Scientist: The target is a DUF6950 domain-containing protein, with this sequence: MFEKVKEVVEDYKGKDHVRGLRDCNLMVLKIFDEENYEKMRGRYSTITGGIRASKRAYGVVSMYEYLVKNNDFKEVPKDFIQPFDVIAFPESHNIYLCLGQLWFGVNDFDEFGVISPSDYADGNYMIFRKE

The starting design is a 94-residue minibinder: MEAEIEIDLGDIPYATAILEKDGSEFEVMFAGIPGEHEFAIYKNDELVFVHLIKVEKVDEKLMEKIMKLGIELVENVTDFKKISIEYVDDYINN

The two are predicted to dock like this:
């Protein structure tokens, strides 16, 4: 787990968000569900393409629905967040990875990077953990 | 069967319709996420037309209107690269 997360984070950090090649959904899948990552990567470049690919690969159209319906993930209370938990904002569809005291995901410049949780602390988000 | 418009107002609102023409399968789609609304046509899983729609609000009626346009385009157009973006925008906003 740790080595996979380190590999993915180091590969993504400092690079632009590119739908279908390097995005938050692919980040989560590359770490936690390599089978569906391979079904998804390179298969879309548009919003509608992503929806089509997601329905084909795992039967739902959003990462939030994937996390809710996947039996390998459980929702965790915010106070119990741990490294490698997935943070999901259902309304904005933003997805982040917990690294501990910091989160990882797409920043305001549309690049992958380390993010301070304090910028999002009062947001409406949920936390998921793979078991 | 004739094309049926499916509208899903879940986490990512989208509409889809699948139809066949001349041995090819087409999918017309419209989807909205914060800041971006996308109208697209696929032929045999290949993207043949895409346009970002500039609208203030998207509801079921607008989705149906856009989807009806997409179905008409599939039925009447042979070269999707010749589709006028201005025509699409005018149709949607009027």
């Amino acid at each position: 787990m740790f080595e996979k997360v380190k590999e993915v984070v180091e590969d993504y950090k400092g690079k632009d968000h590119v739908r279908g090649l390097r995005d938050c959904n692919l980040m989560v899948l590359k770490i936690f569900d390599e089978e569906n990552y391979e079904k998804m990567r390179g298969r879309y470049s548009t919003i509608t393409g992503g929806i089509r690919a997601s329905k084909r690969a795992y039967g739902v159209v959003s990462m939030y629905e994937y996390l809710v319906k996947n039996n390998d993930f459980k929702e965790v209370p915010k106070d119990f967040i741990q490294p490698f938990d997935v943070i999901a904002f259902p309304e904005s569809h933003n997805i982040y990875l917990c690294l501990g005291q910091l989160w990882f995901g797409v920043n305001d410049f549309d690049e992958f990077g380390v993010i301070s949780p304090s910028d999002y602390a009062d947001g409406n988000y949920m936390i998921f953990r793979k078991e | 069967m004739e094309a049926e418009i499916e509208i899903d107002l879940g986490d990512i609102p989208y509409a889809t319709a699948i139809l066949e023409k001349d041995g090819s399968e087409f999918e017309v789609m419209f989807a909205g996420i914060p800041g971006e609304h996308e109208f697209a046509i696929y032929k045999n899983d290949e993207l043949v037309f895409v346009h970002l729609i500039k609208v203030e609000k998207v509801d079921e009626k607008l989705m149906e209107k856009i989807m009806k346009l997409g179905i008409e385009l599939v039925e009447n157009v042979t070269d999707f690269k010749k589709i006028s973006i201005e025509y699409v925008d005018d149709y949607i906003n009027n």

Where do they meet?

Colleague: The structures and binding outcomes here are all computed predictions, not measurements. The site centres on a helical stretch of the target carrying Ile47, Thr48, Gly49, Ile51, Arg52 and Lys55, with Thr46 just before it. The binder lays strands against this stretch, while its loops reach target Arg19, Val61, Ser62, Glu65 and His93.

Scientist: Does the swap E38N render the binder less effective at binding the target?

Colleague: Yes, it is predicted to be less effective. Binder Glu38 rests against target Thr46, Ile47 and Thr48, hydrogen-bonding to the backbone of the last two and to the Thr48 side chain. Asn38 keeps only the bond to the Ile47 backbone. A carboxylate suits the exposed amide groups at the start of a helix, and the shorter, neutral asparagine probably fits them less well. The starting design remains the incumbent, our best so far.

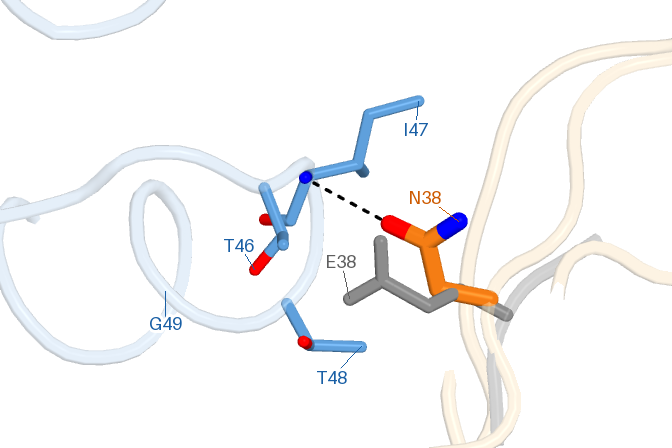
E38N, with the old side chain gray, the new one orange, and target Thr46, Ile47, Thr48 and Gly49 blue. The close-ups each come from a single predicted structure, whose polar contacts are dashed; a bond that most other predictions lack is treated as absent in the text.

Scientist: Would you expect D11N to loosen the binder's hold?

Colleague: No, the predicted hold tightens. Binder Asp11 hydrogen-bonds to target Ser62 but sits near another negative charge, target Glu65. Asn11 keeps that bond, lies against target Tyr64, and bonds through its side chain to target His93 and the Pro90 backbone. Trading repulsion for a hydrogen-bond donor is the likely benefit. This variant becomes the incumbent.

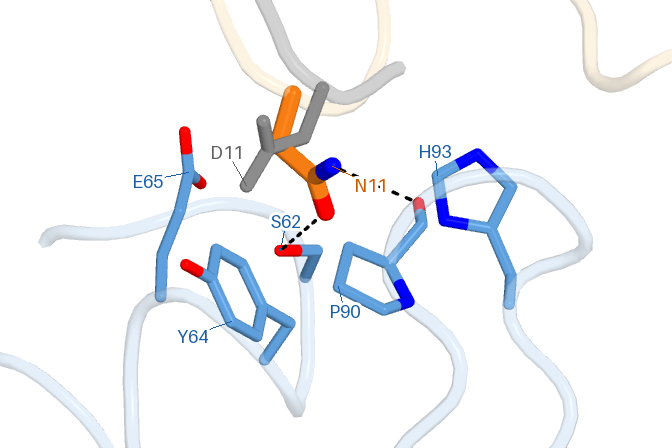
D11N beside target Ser62, Tyr64, Glu65, Pro90 and His93.

Scientist: How does I12L + Y42F + D90N alter the way the binder recognises the target?

Colleague: Predicted recognition improves. In a binder loop, Leu12 keeps isoleucine's contacts with target Val61, Ser62 and His93 and adds Ile51. On a binder strand, Phe42 gives up tyrosine's hydrogen bonds to target Thr46, Thr48 and Gly49, but its ring lies against Thr48, Gly49 and Arg52. Binder residue 90 makes no lasting contact either way, and binder Glu38 loses its packing against target Thr48. Better nonpolar fit may explain the gain, though no single swap can take the credit. All three carry forward.

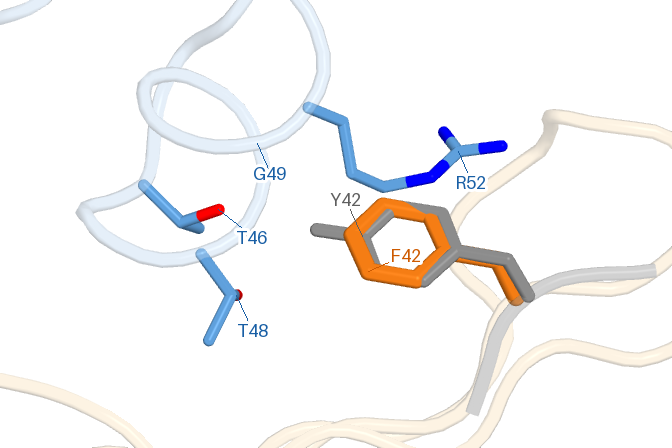
Y42F beside target Thr46, Thr48, Gly49 and Arg52.

Scientist: Does G32A make the binder less effective?

Colleague: No, more effective, by prediction. Binder Gly32 only grazes target Ile47, and Ala32 has no lasting contact, so direct contacts don't explain it. Elsewhere, binder Asn11 gains a backbone hydrogen bond to target Glu65, and binder Glu38 settles against target Thr48 again. Alanine may steady its loop, and it joins the incumbent.

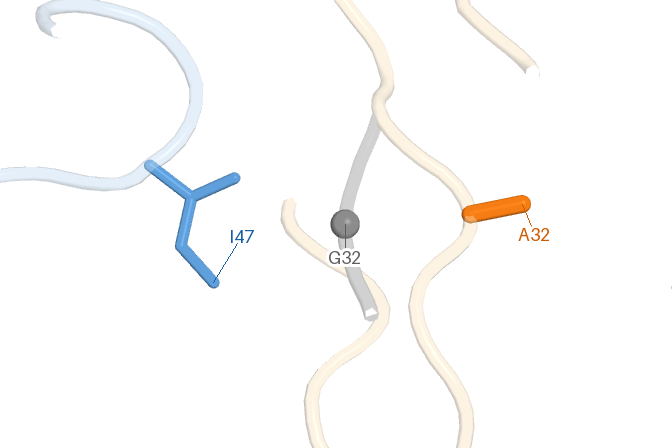
G32A beside target Ile47.

Scientist: Would you expect E38P to loosen the hold?

Colleague: Yes, the modelled hold loosens greatly. The variant cannot be placed reliably on the target, so its contacts are unknown. Proline cannot supply the side-chain hydrogen bonds of binder Glu38, and it may also distort the strand.

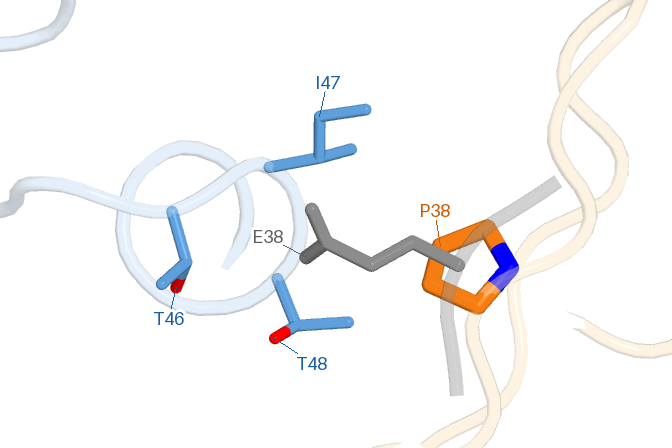
E38P beside target Thr46, Ile47 and Thr48.

Scientist: How does L12N alter recognition?

Colleague: It worsens sharply in the prediction. Binder Leu12 nestles among target Ile51, Val61, Ser62 and His93, whereas Asn12 keeps only His93. Neighbouring binder Asn11 also loses its hydrogen bonds to target Ser62 and Glu65. A polar amide seems a poor match for this partly greasy patch, and the loop probably shifts as a result.

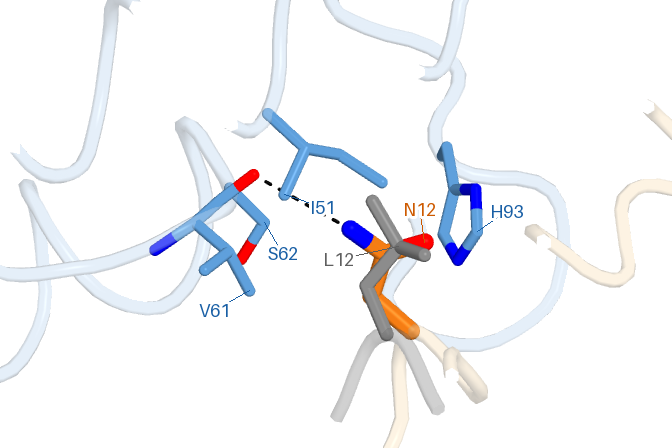
L12N beside target Ile51, Val61, Ser62 and His93.

Scientist: Does Y14I + D45E + V50Q render the binder less effective?

Colleague: Yes, it is predicted to be far less effective. Binder Ile14 still meets target Ile51 and Val61, but loses tyrosine's packing and hydrogen bond with target Lys55. Binder Glu45 keeps the salt bridge to target Arg52 and adds one to Arg56, while binder residue 50 only brushes target Thr46 in either form. Binder Asn11 again loses its bonds to target Ser62 and Glu65. The extra salt bridge evidently doesn't compensate, though the blame can't be assigned to one swap.

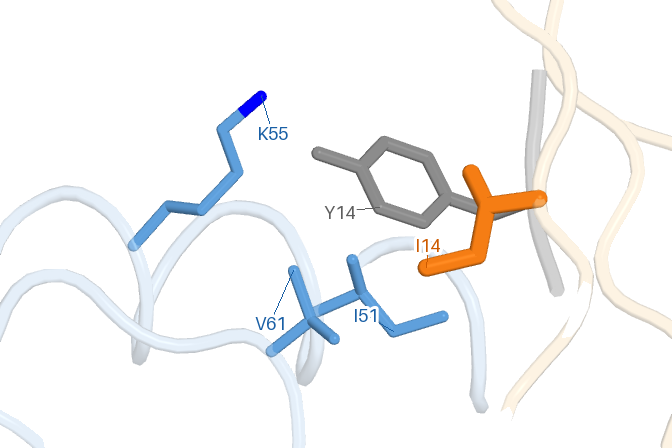
Y14I beside target Ile51, Lys55 and Val61.

Scientist: Would N11L loosen the binder's hold?

Colleague: Yes, it is expected to loosen. Binder Leu11 still lies against target Tyr64, and its backbone bonds to target His93, but asparagine's hydrogen bonds to target Ser62, Glu65 and Pro90 are gone. Binder Leu12 also slips off target Ser62. This suggests that position 11 needs hydrogen-bonding groups as well as neutrality.

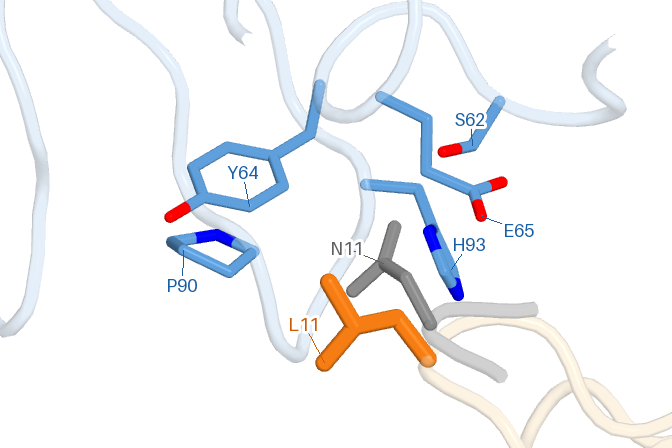
N11L beside target Ser62, Tyr64, Glu65, Pro90 and His93.

Scientist: What does F42D do to recognition?

Colleague: Computed recognition becomes much worse. Binder Asp42 forms a salt bridge with target Arg52, but gives up the ring's packing over target Thr48, Gly49 and Arg52. Binder Met29 also loses contact with that arginine, and binder Asn11 its backbone bond to target Glu65. A charge pair apparently cannot replace a broad surface lying against the helix.

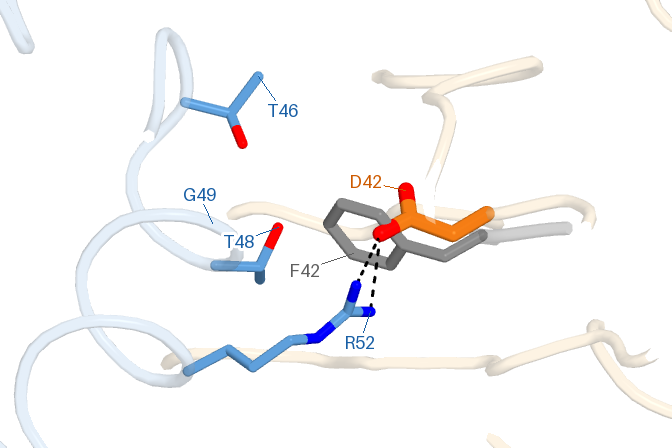
F42D beside target Thr46, Thr48, Gly49 and Arg52.

Scientist: Is the binder less effective with G10E?

Colleague: Yes, much less, according to the prediction. Binder Gly10 just skims target Glu65, and Glu10 finds no lasting partner. Next door, binder Asn11 loses its bonds to target Ser62 and Glu65 and its contact with Tyr64. The loop may need glycine's backbone freedom, or the new acid may be repelled by target Glu65.

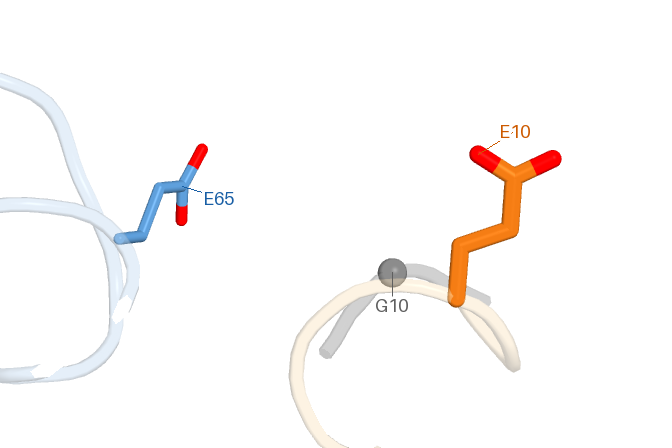
G10E beside target Glu65.

Scientist: Would you expect F42T to loosen the hold?

Colleague: Yes, the predicted hold loosens. Where binder Phe42 covers target Thr48, Gly49 and Arg52, Thr42 hardly reaches the arginine. The setback is smaller than with aspartate, but both variants point to the value of a large, flat side chain here.

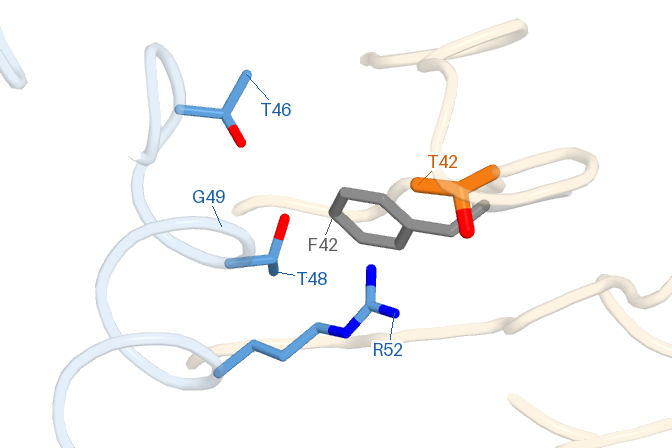
F42T beside target Thr46, Thr48, Gly49 and Arg52.

Scientist: How does E36D + E38Q + L47V alter recognition?

Colleague: Predicted recognition worsens greatly. Binder Glu36 forms a salt bridge with target Arg19 and leans on target Ile47; the shorter Asp36 loses the bridge and scarcely meets the isoleucine. Binder Gln38 keeps glutamate's hydrogen bonds but loses the charge and the packing against target Thr46. Binder Val47 loses leucine's faint touch on that threonine. Weaker charge interactions are a plausible cause, but these swaps aren't tested separately.

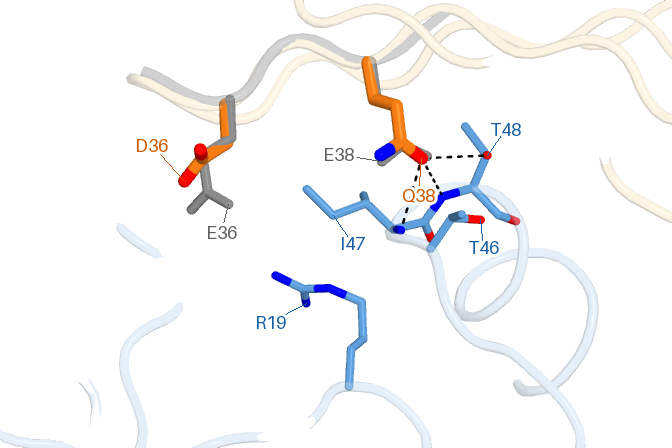
E38Q and E36D beside target Arg19, Thr46, Ile47 and Thr48.

Scientist: Does M29S + P34Y + E38S make the binder less effective?

Colleague: Yes, far less effective in the prediction, with no trustworthy placement on the target. In the incumbent, binder Met29 spans target Thr48, Ile51 and Arg52, binder Pro34 grazes target Glu91, and binder Glu38 bonds to the start of the target helix. Serines are probably too short for the work at positions 29 and 38, and the tyrosine's share is unknown.

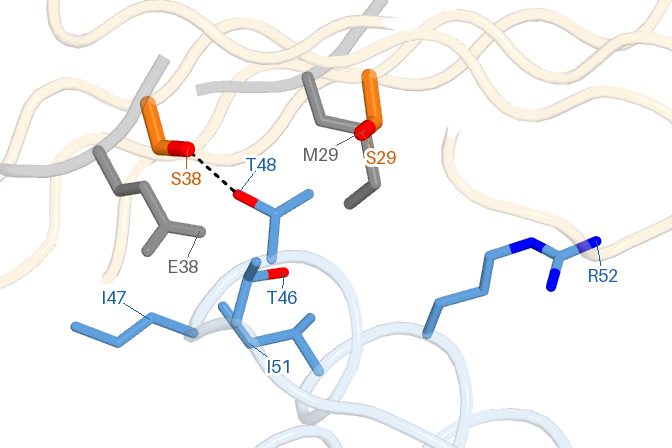
E38S and M29S beside target Thr46, Ile47, Thr48, Ile51 and Arg52.

Scientist: Would you expect I33V to loosen the hold?

Colleague: No, the computed hold is about the same. Binder Val33 sits against target Ile47 and His93 just as isoleucine does, so this loop position seems able to spare a carbon. The incumbent keeps Ile33.

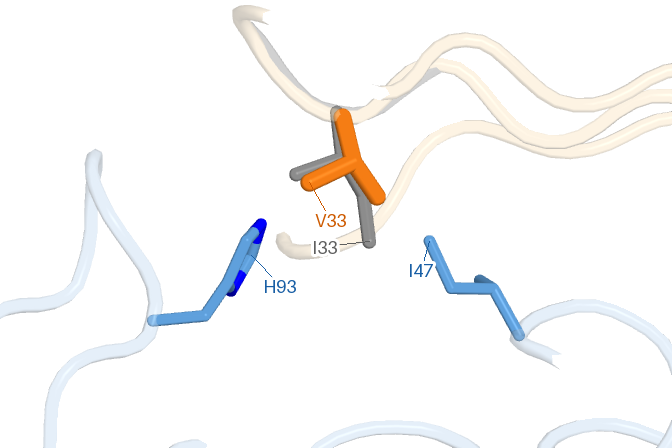
I33V beside target Ile47 and His93.

Scientist: How does N11T + M29Q + E38W change recognition?

Colleague: It is predicted to be far worse. No dependable bound arrangement emerges, so only the old contacts can guide us. Binder Thr11 may miss asparagine's bonds to target Ser62 and Pro90, binder Gln29 puts a polar group where methionine meets target Ile51, and binder Trp38 replaces a hydrogen-bonded carboxylate with a bulky ring. Any of them could contribute.

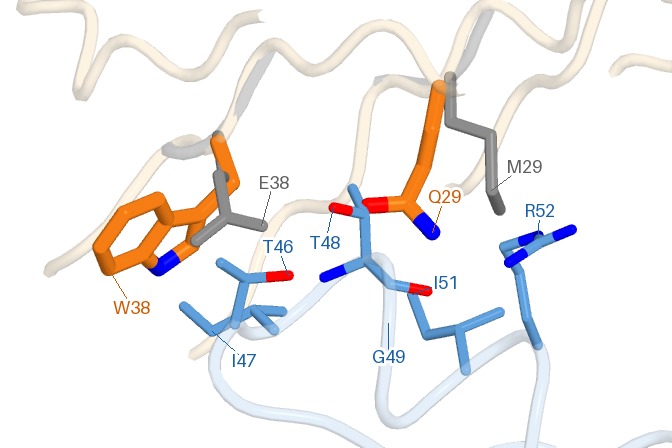
E38W and M29Q, with the variant laid onto the incumbent's pose, beside target Thr46, Ile47, Thr48, Gly49, Ile51 and Arg52.

Scientist: Does I33L render the binder less effective?

Colleague: No, it is predicted to be about equally effective. Binder Leu33 keeps the contacts with target Ile47 and His93, although binder Leu12 loses touch with target Ser62. As with valine, the exact aliphatic shape seems to matter little. The incumbent stands.

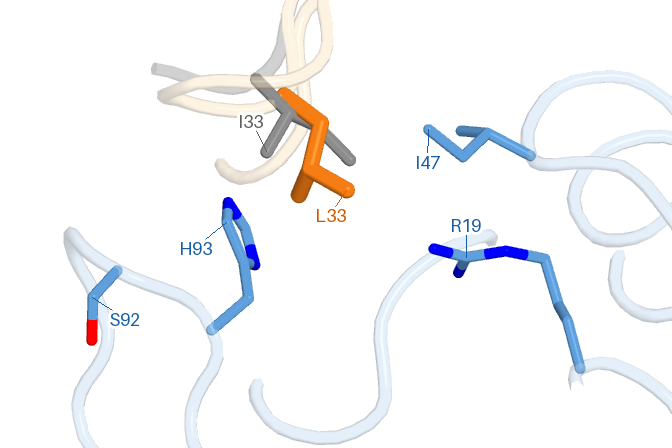
I33L beside target Arg19, Ile47, Ser92 and His93.

Scientist: Would A40S + N44D + I85V loosen the hold?

Colleague: No, the modelled hold is essentially unchanged. Binder Ser40 keeps alanine's contact with target Thr48 and adds a hydrogen bond to it, perhaps only repaying the cost of taking a hydroxyl out of water. Binder positions 44 and 85 have no lasting target contact before or after. None of these swaps is kept.

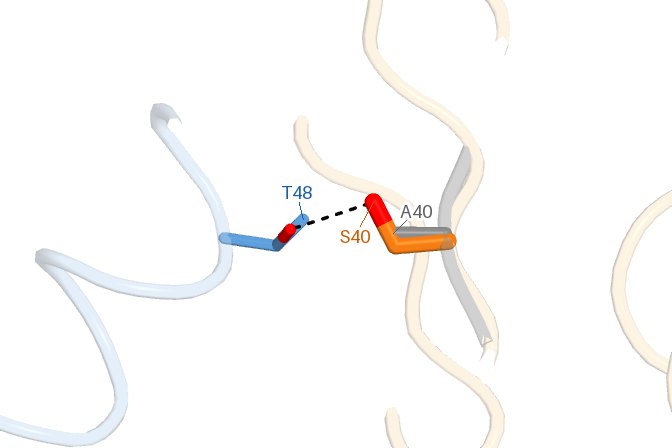
A40S beside target Thr48.

Scientist: How does L12S + I33S + I85Y alter recognition?

Colleague: Predicted recognition worsens. Binder Ser12 loses target Ile51 and only brushes Val61, Ser62 and His93. Binder Ser33 keeps target Ile47 but loses His93, and binder residue 85 still has no lasting contact. Binder Pro34 now meets target Ser92 and His93, and the backbone bond of binder Asn11 moves from target Glu65 to His93. Lost nonpolar packing probably outweighs these adjustments, though the swaps' effects can't be separated.

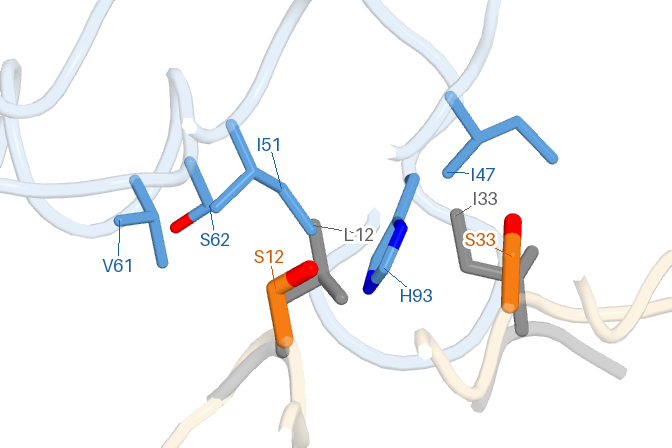
L12S and I33S beside target Ile47, Ile51, Val61, Ser62 and His93.

Scientist: Which design comes out best overall?

Colleague: The incumbent carrying D11N + I12L + G32A + Y42F + D90N, which ranks far above the start and has a confidently predicted interface. Its sequence is: MEAEIEIDLGNLPYATAILEKDGSEFEVMFAAIPGEHEFAIFKNDELVFVHLIKVEKVDEKLMEKIMKLGIELVENVTDFKKISIEYVDNYINN

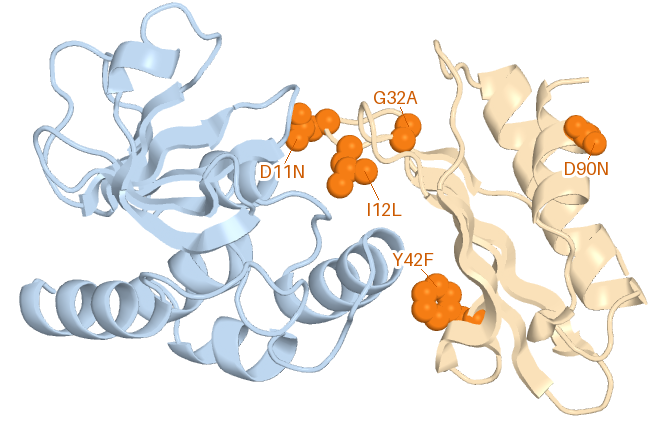
The whole final complex, with the target pale blue, the binder pale orange, and side chains that differ from the start as orange spheres.

Scientist: So what does this target want from a binder?

Colleague: Along the target helix, the predictions favor glutamate at binder position 38, bonding to target Ile47 and Thr48, and an aromatic ring at 42, lying over target Gly49 and Arg52. In the binder loop near target Ser62 and Glu65, they favor glycine at 10, a neutral, hydrogen-bonding asparagine at 11 and a hydrophobic residue such as leucine at 12. Alanine is preferred to glycine at binder position 32, apparently for indirect reasons.

Binder Tyr14, Met29 and Glu36 look worth keeping, although they are only changed alongside other swaps, and binder Glu27 and Asp45 pair with target Arg52. Binder position 33 accepts isoleucine, valine or leucine, and 40 appears to tolerate serine.

The predictions argue against acids at binder positions 10 and 11, small polar residues at 12 or 42, and replacing Glu38. They also disfavor gaining a salt bridge at the expense of close packing.